Stepwise redesign of a nanobody against a bacterial SprT-like protein

The starting design was a nanobody that set all three of its binding loops, the CDRs, against a bacterial SprT-like domain-containing protein. All structures and outcomes here were computed, and none was measured. Residues are numbered sequentially along each chain, without an antibody numbering scheme.

Target sequence: MKKEGISLGELKKKLKKWQKNLLLNNWVISLKIVDFKRPDFCQSGDIKVDLKRKKATVLLTSRPFRDEEKVILHELVHLLLWDFDHFCERLALKHSRPMQGDHDKYFGKLEKQVSQLTEIYYFNYKKRTGSKT

Starting nanobody: QVQLQESGGGSVQPGGSLTLSCAASGYTDSIAAMGWFRQAPGKENEGVAAIELPFGVITYADSVKGRFTISRDNAKDTVYLRMNSLKPEDTAIYYCASAVSRRSERPPWSYWGQGTQVTVSS

Modelled complex:
């Protein structure tokens, strides 16, 4: 699957840069452009993780949009938090009868934190490189 | 949970325009996408348009491409459906919906508004 508007090679460079910046060099991480096949909406990205082999695949939508680098970073922040996140989810389910609202609250808080960290890392990187645009 | 409130429905002649809005409140951090569905009399509910959050990837049904535009404001808790070049076939109850974050590949459309009627007739 090809990505319009930005080359796959450029996206792979951004992945390697952020993998290094997030200290994830002990992982084998690849990038795939996919057509997310749900008719009702299209995800921007996803990540598939093999924890035992320390392998991951960042999935990026084939649809054009402006924030491909931030999507890559967003998915890598999910990877950074993977073990803690899954431990917390399991602990919450073990100690209560979770209702649908509790799961929504957990994932809402997780996504809010991931999005915040994504913006922090992105902003600090751009500031350190001297670009103000 | 998430509460959704639609507004902007009404009656218009063929070729006319309407803009629907949907305001979300409650645990809005759980929202993975917001979208519009419609149900015409005697027909099944169908997806019209959706916008993925936070990165804004947009999907339209083929029947509305080029005529309808989904957008969101800077607050990201309100989405709009601008409907141009309306046809009698667009007559339906329009529902706002939100999909929630999950670990699954298919976040479910878990929260729905009450619906707003759009009628296109001469």
């Amino acid at each position: 699957m090809k990505k319009e508007g930005i080359s796959l090679g450029e996206l792979k460079k951004k992945l390697k840069k952020w993998q290094k910046n997030l200290l994830l060099n002990n992982w084998v991480i690849s990038l795939k452009i996919v057509d997310f096949k749900r008719p009702d909406f299209c995800q921007s990205g996803d990540i598939k993780v093999d924890l035992k082999r320390k392998k991951a695949t960042v999935l990026l939508t084939s649809r054009p949009f402006r924030d491909e680098e931030k999507v890559i970073l967003h998915e890598l922040v999910h990877l950074l938090l993977w073990d803690f996140d899954h431990f917390c989810e399991r602990l919450a389910l073990k100690h209560s009868r979770p209702m649908q609202g509790d799961h929504d609250k957990y994932f809402g808080k997780l996504e809010k934190q991931v999005s915040q960290l994504t913006e922090i890392y992105y902003f600090n990187y751009k500031k350190r490189t001297g670009s103000k645009t | 949970q998430v509460q959704l409130q639609e507004s902007g429905g009404g009656s218009v002649q063929p070729g006319g325009s309407l803009t629907l809005s949907c305001a979300a409140s409650g645990y809005t951090d759980s929202i993975a996408a917001m979208g519009w569905f419609r149900q015409a009399p005697g027909k099944e509910n169908e997806g019209v348009a959706a916008i993925e959050l936070p990165f804004g990837v947009i999907t339209y049904a083929d029947s509305v491409k080029g005529r309808f535009t989904i957008s969101r404001d800077n607050a990201k808790d309100t989405v709009y459906l601008r409907m141009n070049s309306l046809k009698p076939e667009d007559t339906a109850i329009y529902y706002c919906a939100s999909a929630v974050s999950r670990r699954s590949e298919r976040p479910p459309w878990s929260y729905w508004g009450q619906g707003t009627q759009v009628t296109v007739s001469s």

CDR1 lay along the helical stretch from target D104 to K112. CDR2 covered the target loop from D40 to S44 and reached K70, V71 and H74 on a helix. CDR3 spanned target R38, F41, D85, E89 and D104. Each step changed the best design so far, the incumbent, and was judged against it.

The first step combined A50Y+F55L+R103S+P107A. Binder A50 and P107 had touched target F41, F55 had lain against target V71 and its neighbors, and R103 had formed salt bridges with target D85 and E89. The variant's predicted grip was far looser. No reliable pose emerged, and blame could not be assigned among the four changes.

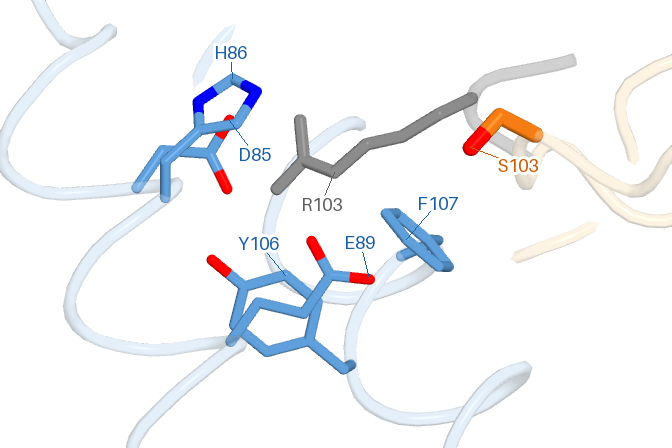
R103S overlaid on the earlier pose near target D85, H86 and E89, with the old side chain gray, the new one orange and target residues blue. Throughout, dashed lines are the polar contacts of just the one model drawn; the discussion ignores those that don't recur across predictions.

Next came S30V+R103K, replacing a CDR1 serine that touched target D104 and the same CDR3 arginine. Compared with the incumbent, the binder showed a large loss of predicted affinity, again without a dependable pose. Lysine keeps the charge but lacks arginine's broad hydrogen-bonding head, which may have mattered, although S30V could also have contributed.

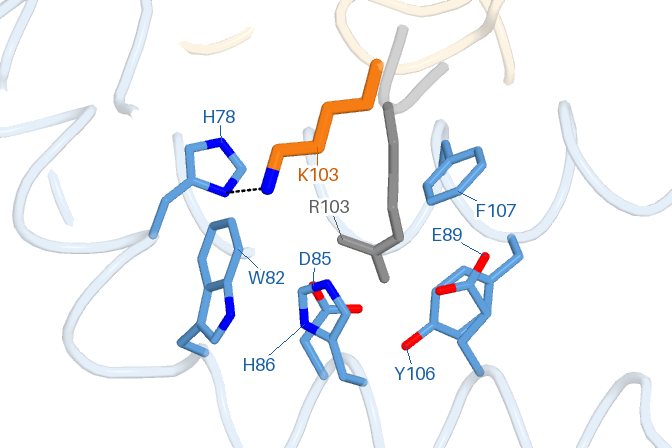
R103K with target D85, H86, E89 and F107.

V100Y+Y111H altered two CDR3 residues that met target D104, the valine by packing and the tyrosine by a hydrogen bond. The computed result was a setback. Y100 still touched D104, but H111 held no steady contact, and binder S30 and A99 lost their packing. The shorter histidine may have been unable to reach the aspartate.

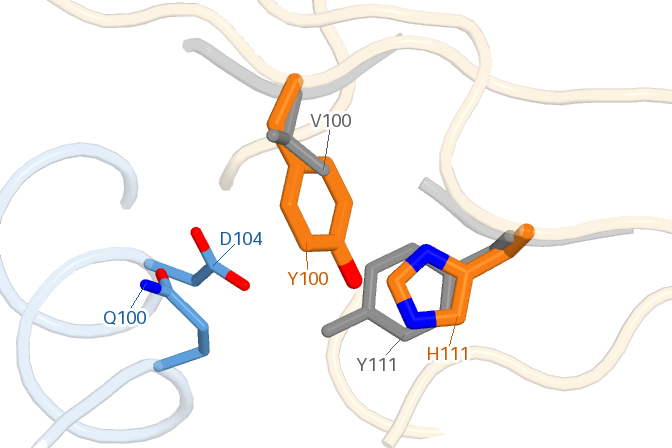
V100Y+Y111H with target Q100 and D104.

R103H changed only the arginine, which besides its salt bridges had packed against target H86 and F107. The modelled grip was much looser, and the binder could not be placed with confidence. Histidine is shorter and mostly uncharged, so it probably could not serve the acidic pair.

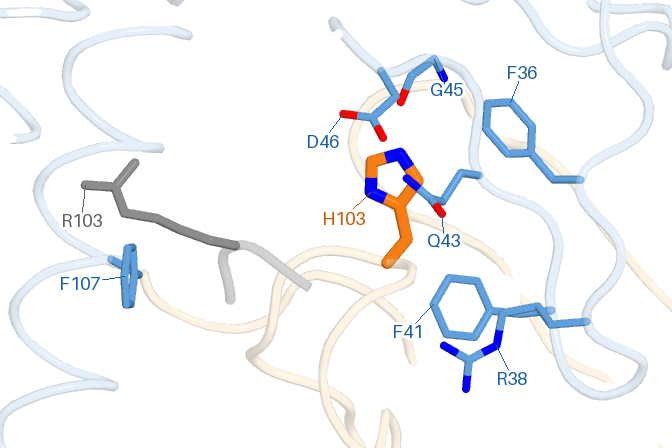
R103H overlaid on the earlier pose, with target R38, F41, D46 and F107.

A99I enlarged a CDR3 alanine that rested on target F41. Relative to the incumbent, predicted affinity rose greatly, and the variant took its place. I99 still packed on F41, while binder T59 and P107 left that ring and binder S101 gained contact with target F107. The larger hydrophobic side chain plausibly filled spare room and resettled the loop.

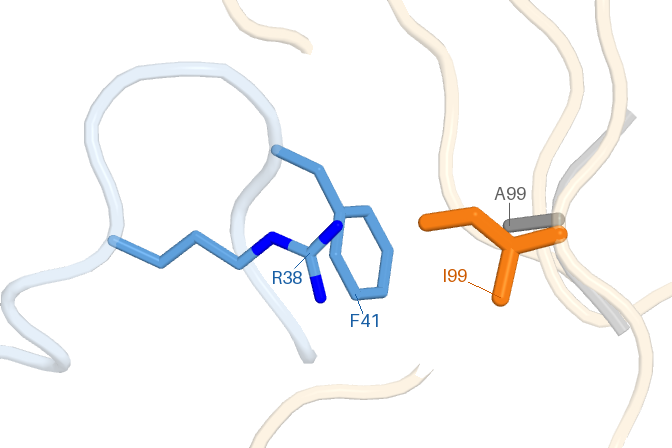
A99I with target R38 and F41.

F55W replaced the CDR2 phenylalanine lying among target S44, D67, K70, V71 and H74. The prediction was a setback. Tryptophan kept most of those neighbors but traded S44 for F65, and binder V57 lost touch with target R63. The larger ring seemed to fit the site less well.

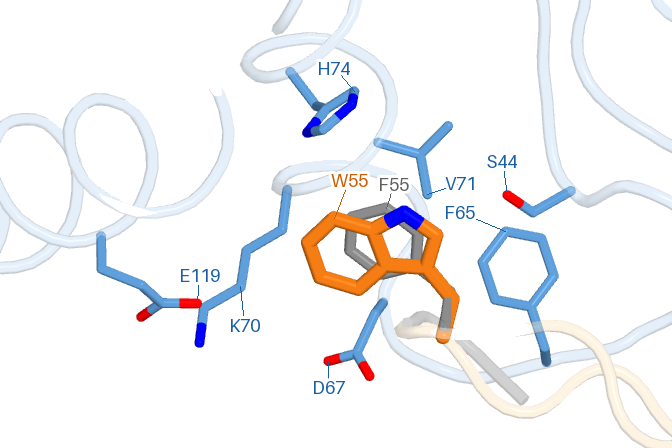
F55W with target S44, F65, D67, K70, V71 and H74.

R103A removed most of the side chain that reached target D85 and E89. The expected grip was far looser, with no trustworthy pose. Since histidine and alanine had each been very costly alone, the arginine appeared to anchor the interface.

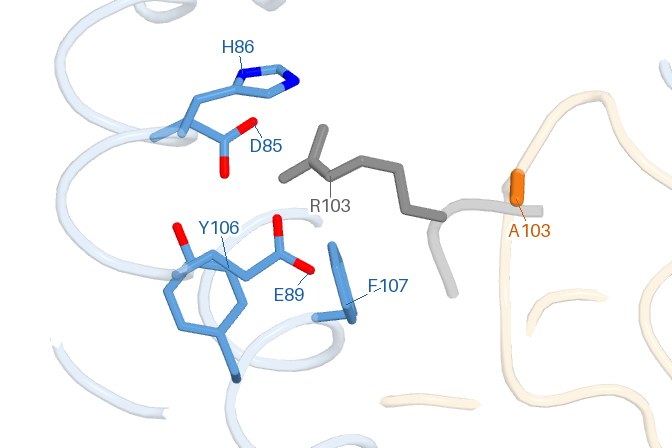
R103A overlaid on the earlier pose, with target D85, H86, E89 and F107.

S101G+W109Y changed a CDR3 serine touching target F107 and a tryptophan that packed on target D40 and F41 and hydrogen-bonded to D40. Against the incumbent, the binder lost predicted affinity. Glycine only grazed the target, while tyrosine bonded to the D40 backbone but missed F41. Despite some new contacts elsewhere, reduced cover of the two target phenylalanines was a possible cause.

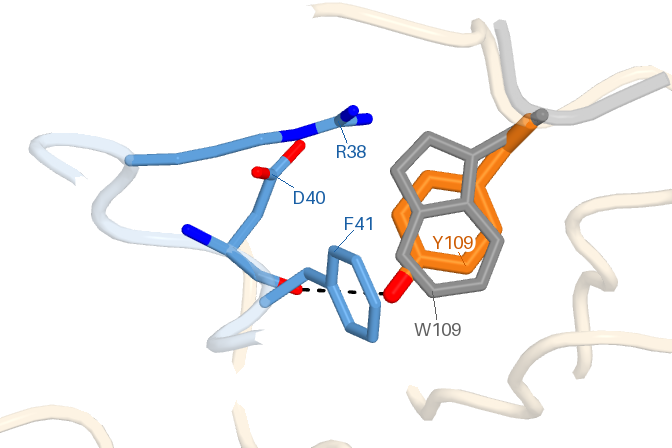
W109Y with target R38, D40 and F41.

D29E lengthened a CDR1 aspartate that touched target G108 and formed a salt bridge with K112. The change was computed to be about neutral, and the incumbent stayed. Glutamate made the same contacts, suggesting that the flexible lysine could accommodate either acid.

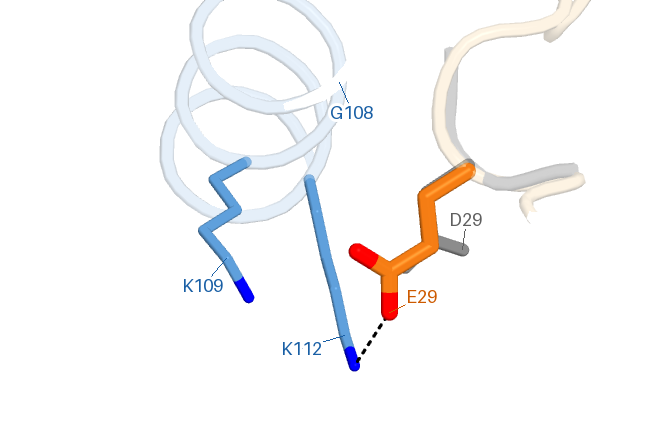
D29E with target G108, K109 and K112.

A50V added bulk to the CDR2 alanine beside target F41. The predicted grip was much looser. Valine still touched F41, so the contacts offered no explanation, though a branched side chain may have crowded a tight space.

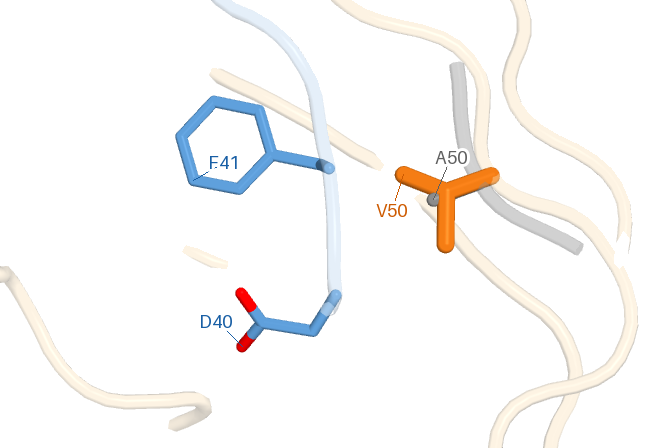
A50V with target D40 and F41.

D29Q+A33T changed the CDR1 partner of target K112 and an alanine packed on target F41. Compared with the incumbent, modelled affinity fell sharply. Neutral glutamine lost the salt bridge, threonine merely brushed F41 and C42, and binder Y27, S30 and A50 lost packing contacts. Lost charge, added bulk or both could have been responsible.

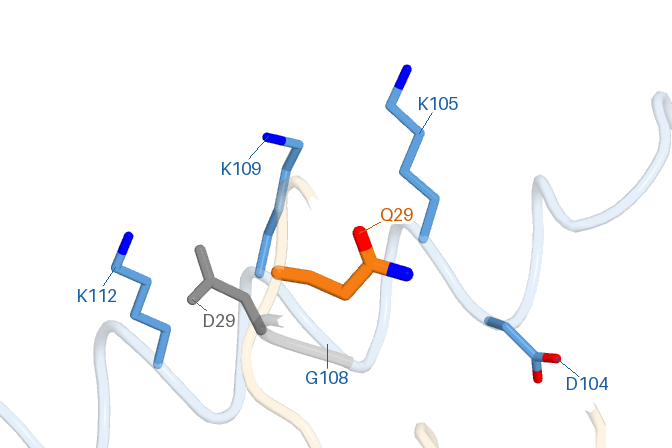
D29Q with target K105, G108 and K112.

P54R+S101Y replaced a CDR2 proline that scarcely reached target S115 and the serine against target F107. The prediction was an improvement, and the pair entered the incumbent. R54 hydrogen-bonded to target H74 and formed a salt bridge with target E111, while Y101 packed on F107 and E111. Both longer side chains apparently engaged underused surface, though their shares could not be separated.

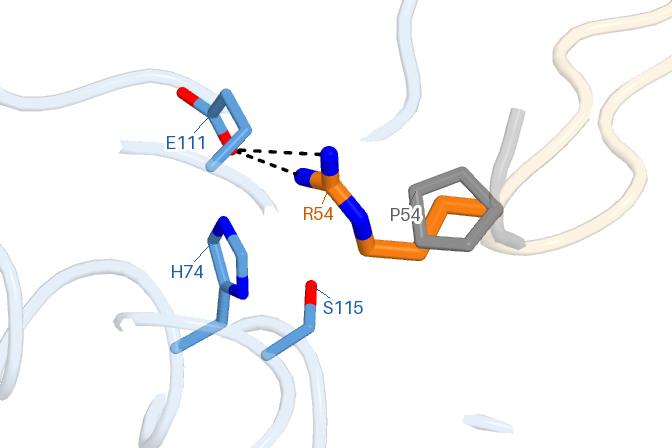
P54R with target H74, E111 and S115.

The following step was A33S+V100P+P107R+P108E. Binder A33 had touched target F41 and P107 had made a backbone hydrogen bond to target R38, whereas V100 and P108 had only skimmed target D104 and R38. The predicted grip was tighter, and all four changes were carried forward. S33 hydrogen-bonded to target D40 and R107 formed a salt bridge with it, while P100 and E108 remained marginal. Polar partners for D40 may have outweighed the loss of some CDR2 hydrogen bonds.

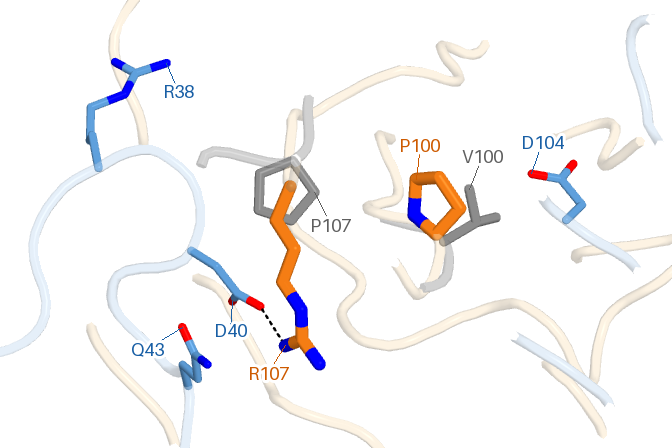
P107R and V100P with target R38, D40, Q43 and D104.

A50I+E52T+I58Y+T59F reworked CDR2. Binder A50 had packed on target F41 and C42, E52 had hydrogen-bonded to target S44, and T59 had bonded to target R63, which I58 hardly touched. Relative to the incumbent, expected affinity dropped steeply, and no credible pose was found. Bulk at position 50 was suspect after A50V, but disrupted hydrogen bonds could equally have contributed.

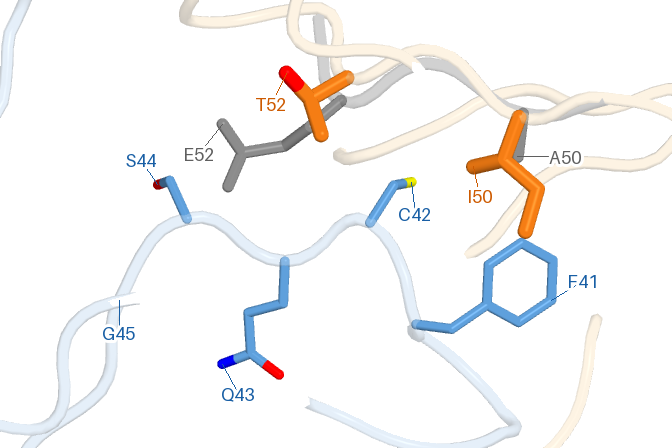
E52T and A50I overlaid on the earlier pose, with target F41, C42, Q43 and S44.

R107I+E108P replaced the arginine paired with target D40 and a glutamate that grazed target P39. The computed outcome was a setback. I107 made a backbone hydrogen bond to target R38 and P108 remained peripheral, but the salt bridge was gone, as was the bond from binder S33 to D40. This supported the inference that D40 benefited from polar partners.

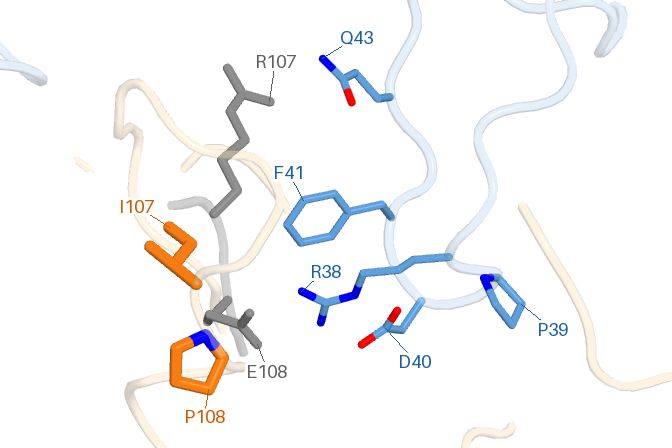
R107I+E108P with target R38, P39, D40 and F41.

V57A+W109K changed a CDR2 valine nestled among target C42, S44, T61, R63 and F65, and the tryptophan that now lay on target P39. The modelled grip was far looser. Alanine barely reached the target, lysine found no steady partner, and the pose shifted. Losing hydrophobic bulk at either site could have unseated the binder.

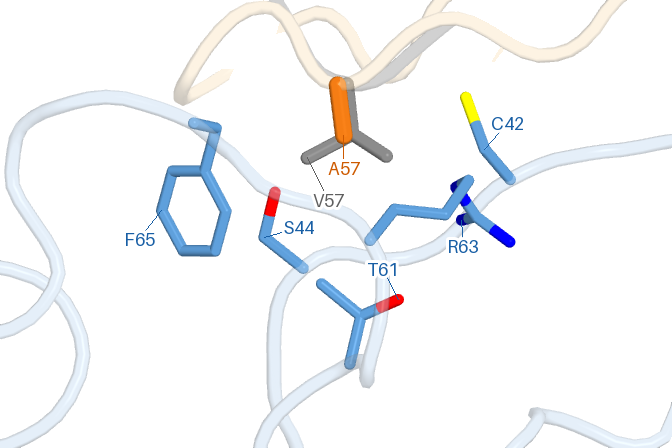
V57A with target C42, S44, T61, R63 and F65.

R54N+F55K replaced the arginine, by then against target H74 and bonded to S115, and the phenylalanine beside target F65 and V71. Compared with the incumbent, predicted affinity declined. Asparagine made no lasting contact, and lysine retained only target S44 and V71. The first was probably too short, and the second a poor substitute for a ring.

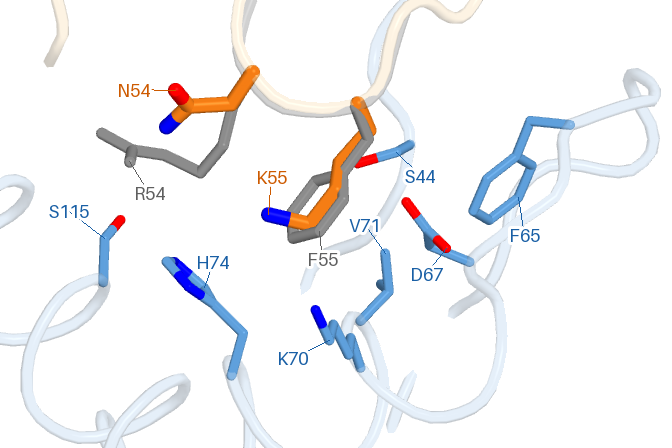
R54N+F55K with target S44, F65, V71, H74 and S115.

The best design overall therefore carried A33S+P54R+A99I+V100P+S101Y+P107R+P108E. It was predicted to bind far better than the start, with a confidently modelled interface.

Final nanobody: QVQLQESGGGSVQPGGSLTLSCAASGYTDSIASMGWFRQAPGKENEGVAAIELRFGVITYADSVKGRFTISRDNAKDTVYLRMNSLKPEDTAIYYCASIPYRRSERREWSYWGQGTQVTVSS

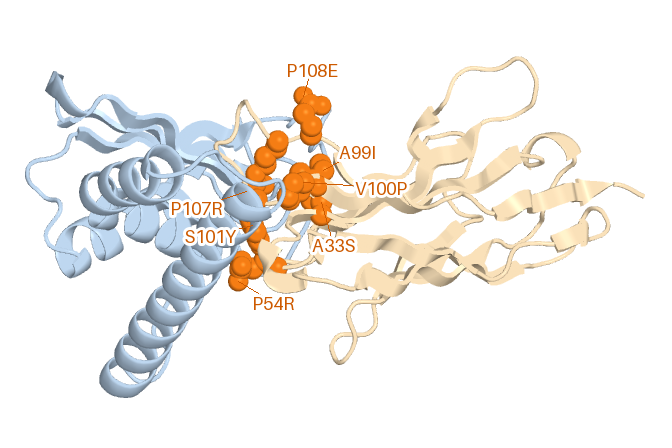
The final complex, with the target pale blue, the binder pale orange and side chains that differ from the start shown as orange spheres.

For this target, the predictions favored arginine at binder position 103, facing target D85 and E89, and every variant that replaced it lost a reliable pose. Single changes also favored isoleucine over alanine at 99, near the target's D40 and F41, alanine over valine at 50, and phenylalanine over tryptophan at 55. Either acid served at 29, opposite target K112.

Less certainly, because the evidence came from combined changes, the predictions favored binder S33 and R107 for target D40, R54 near target H74, Y101 on target F107, and Y111 bonded to target D104. They also favored keeping the packing of binder V57 and W109 and the hydrogen bonds of E52 and T59. The changes to avoid were those that crowded position 50, stripped charge from a salt bridge, or exchanged well-seated hydrophobic side chains for small or charged ones.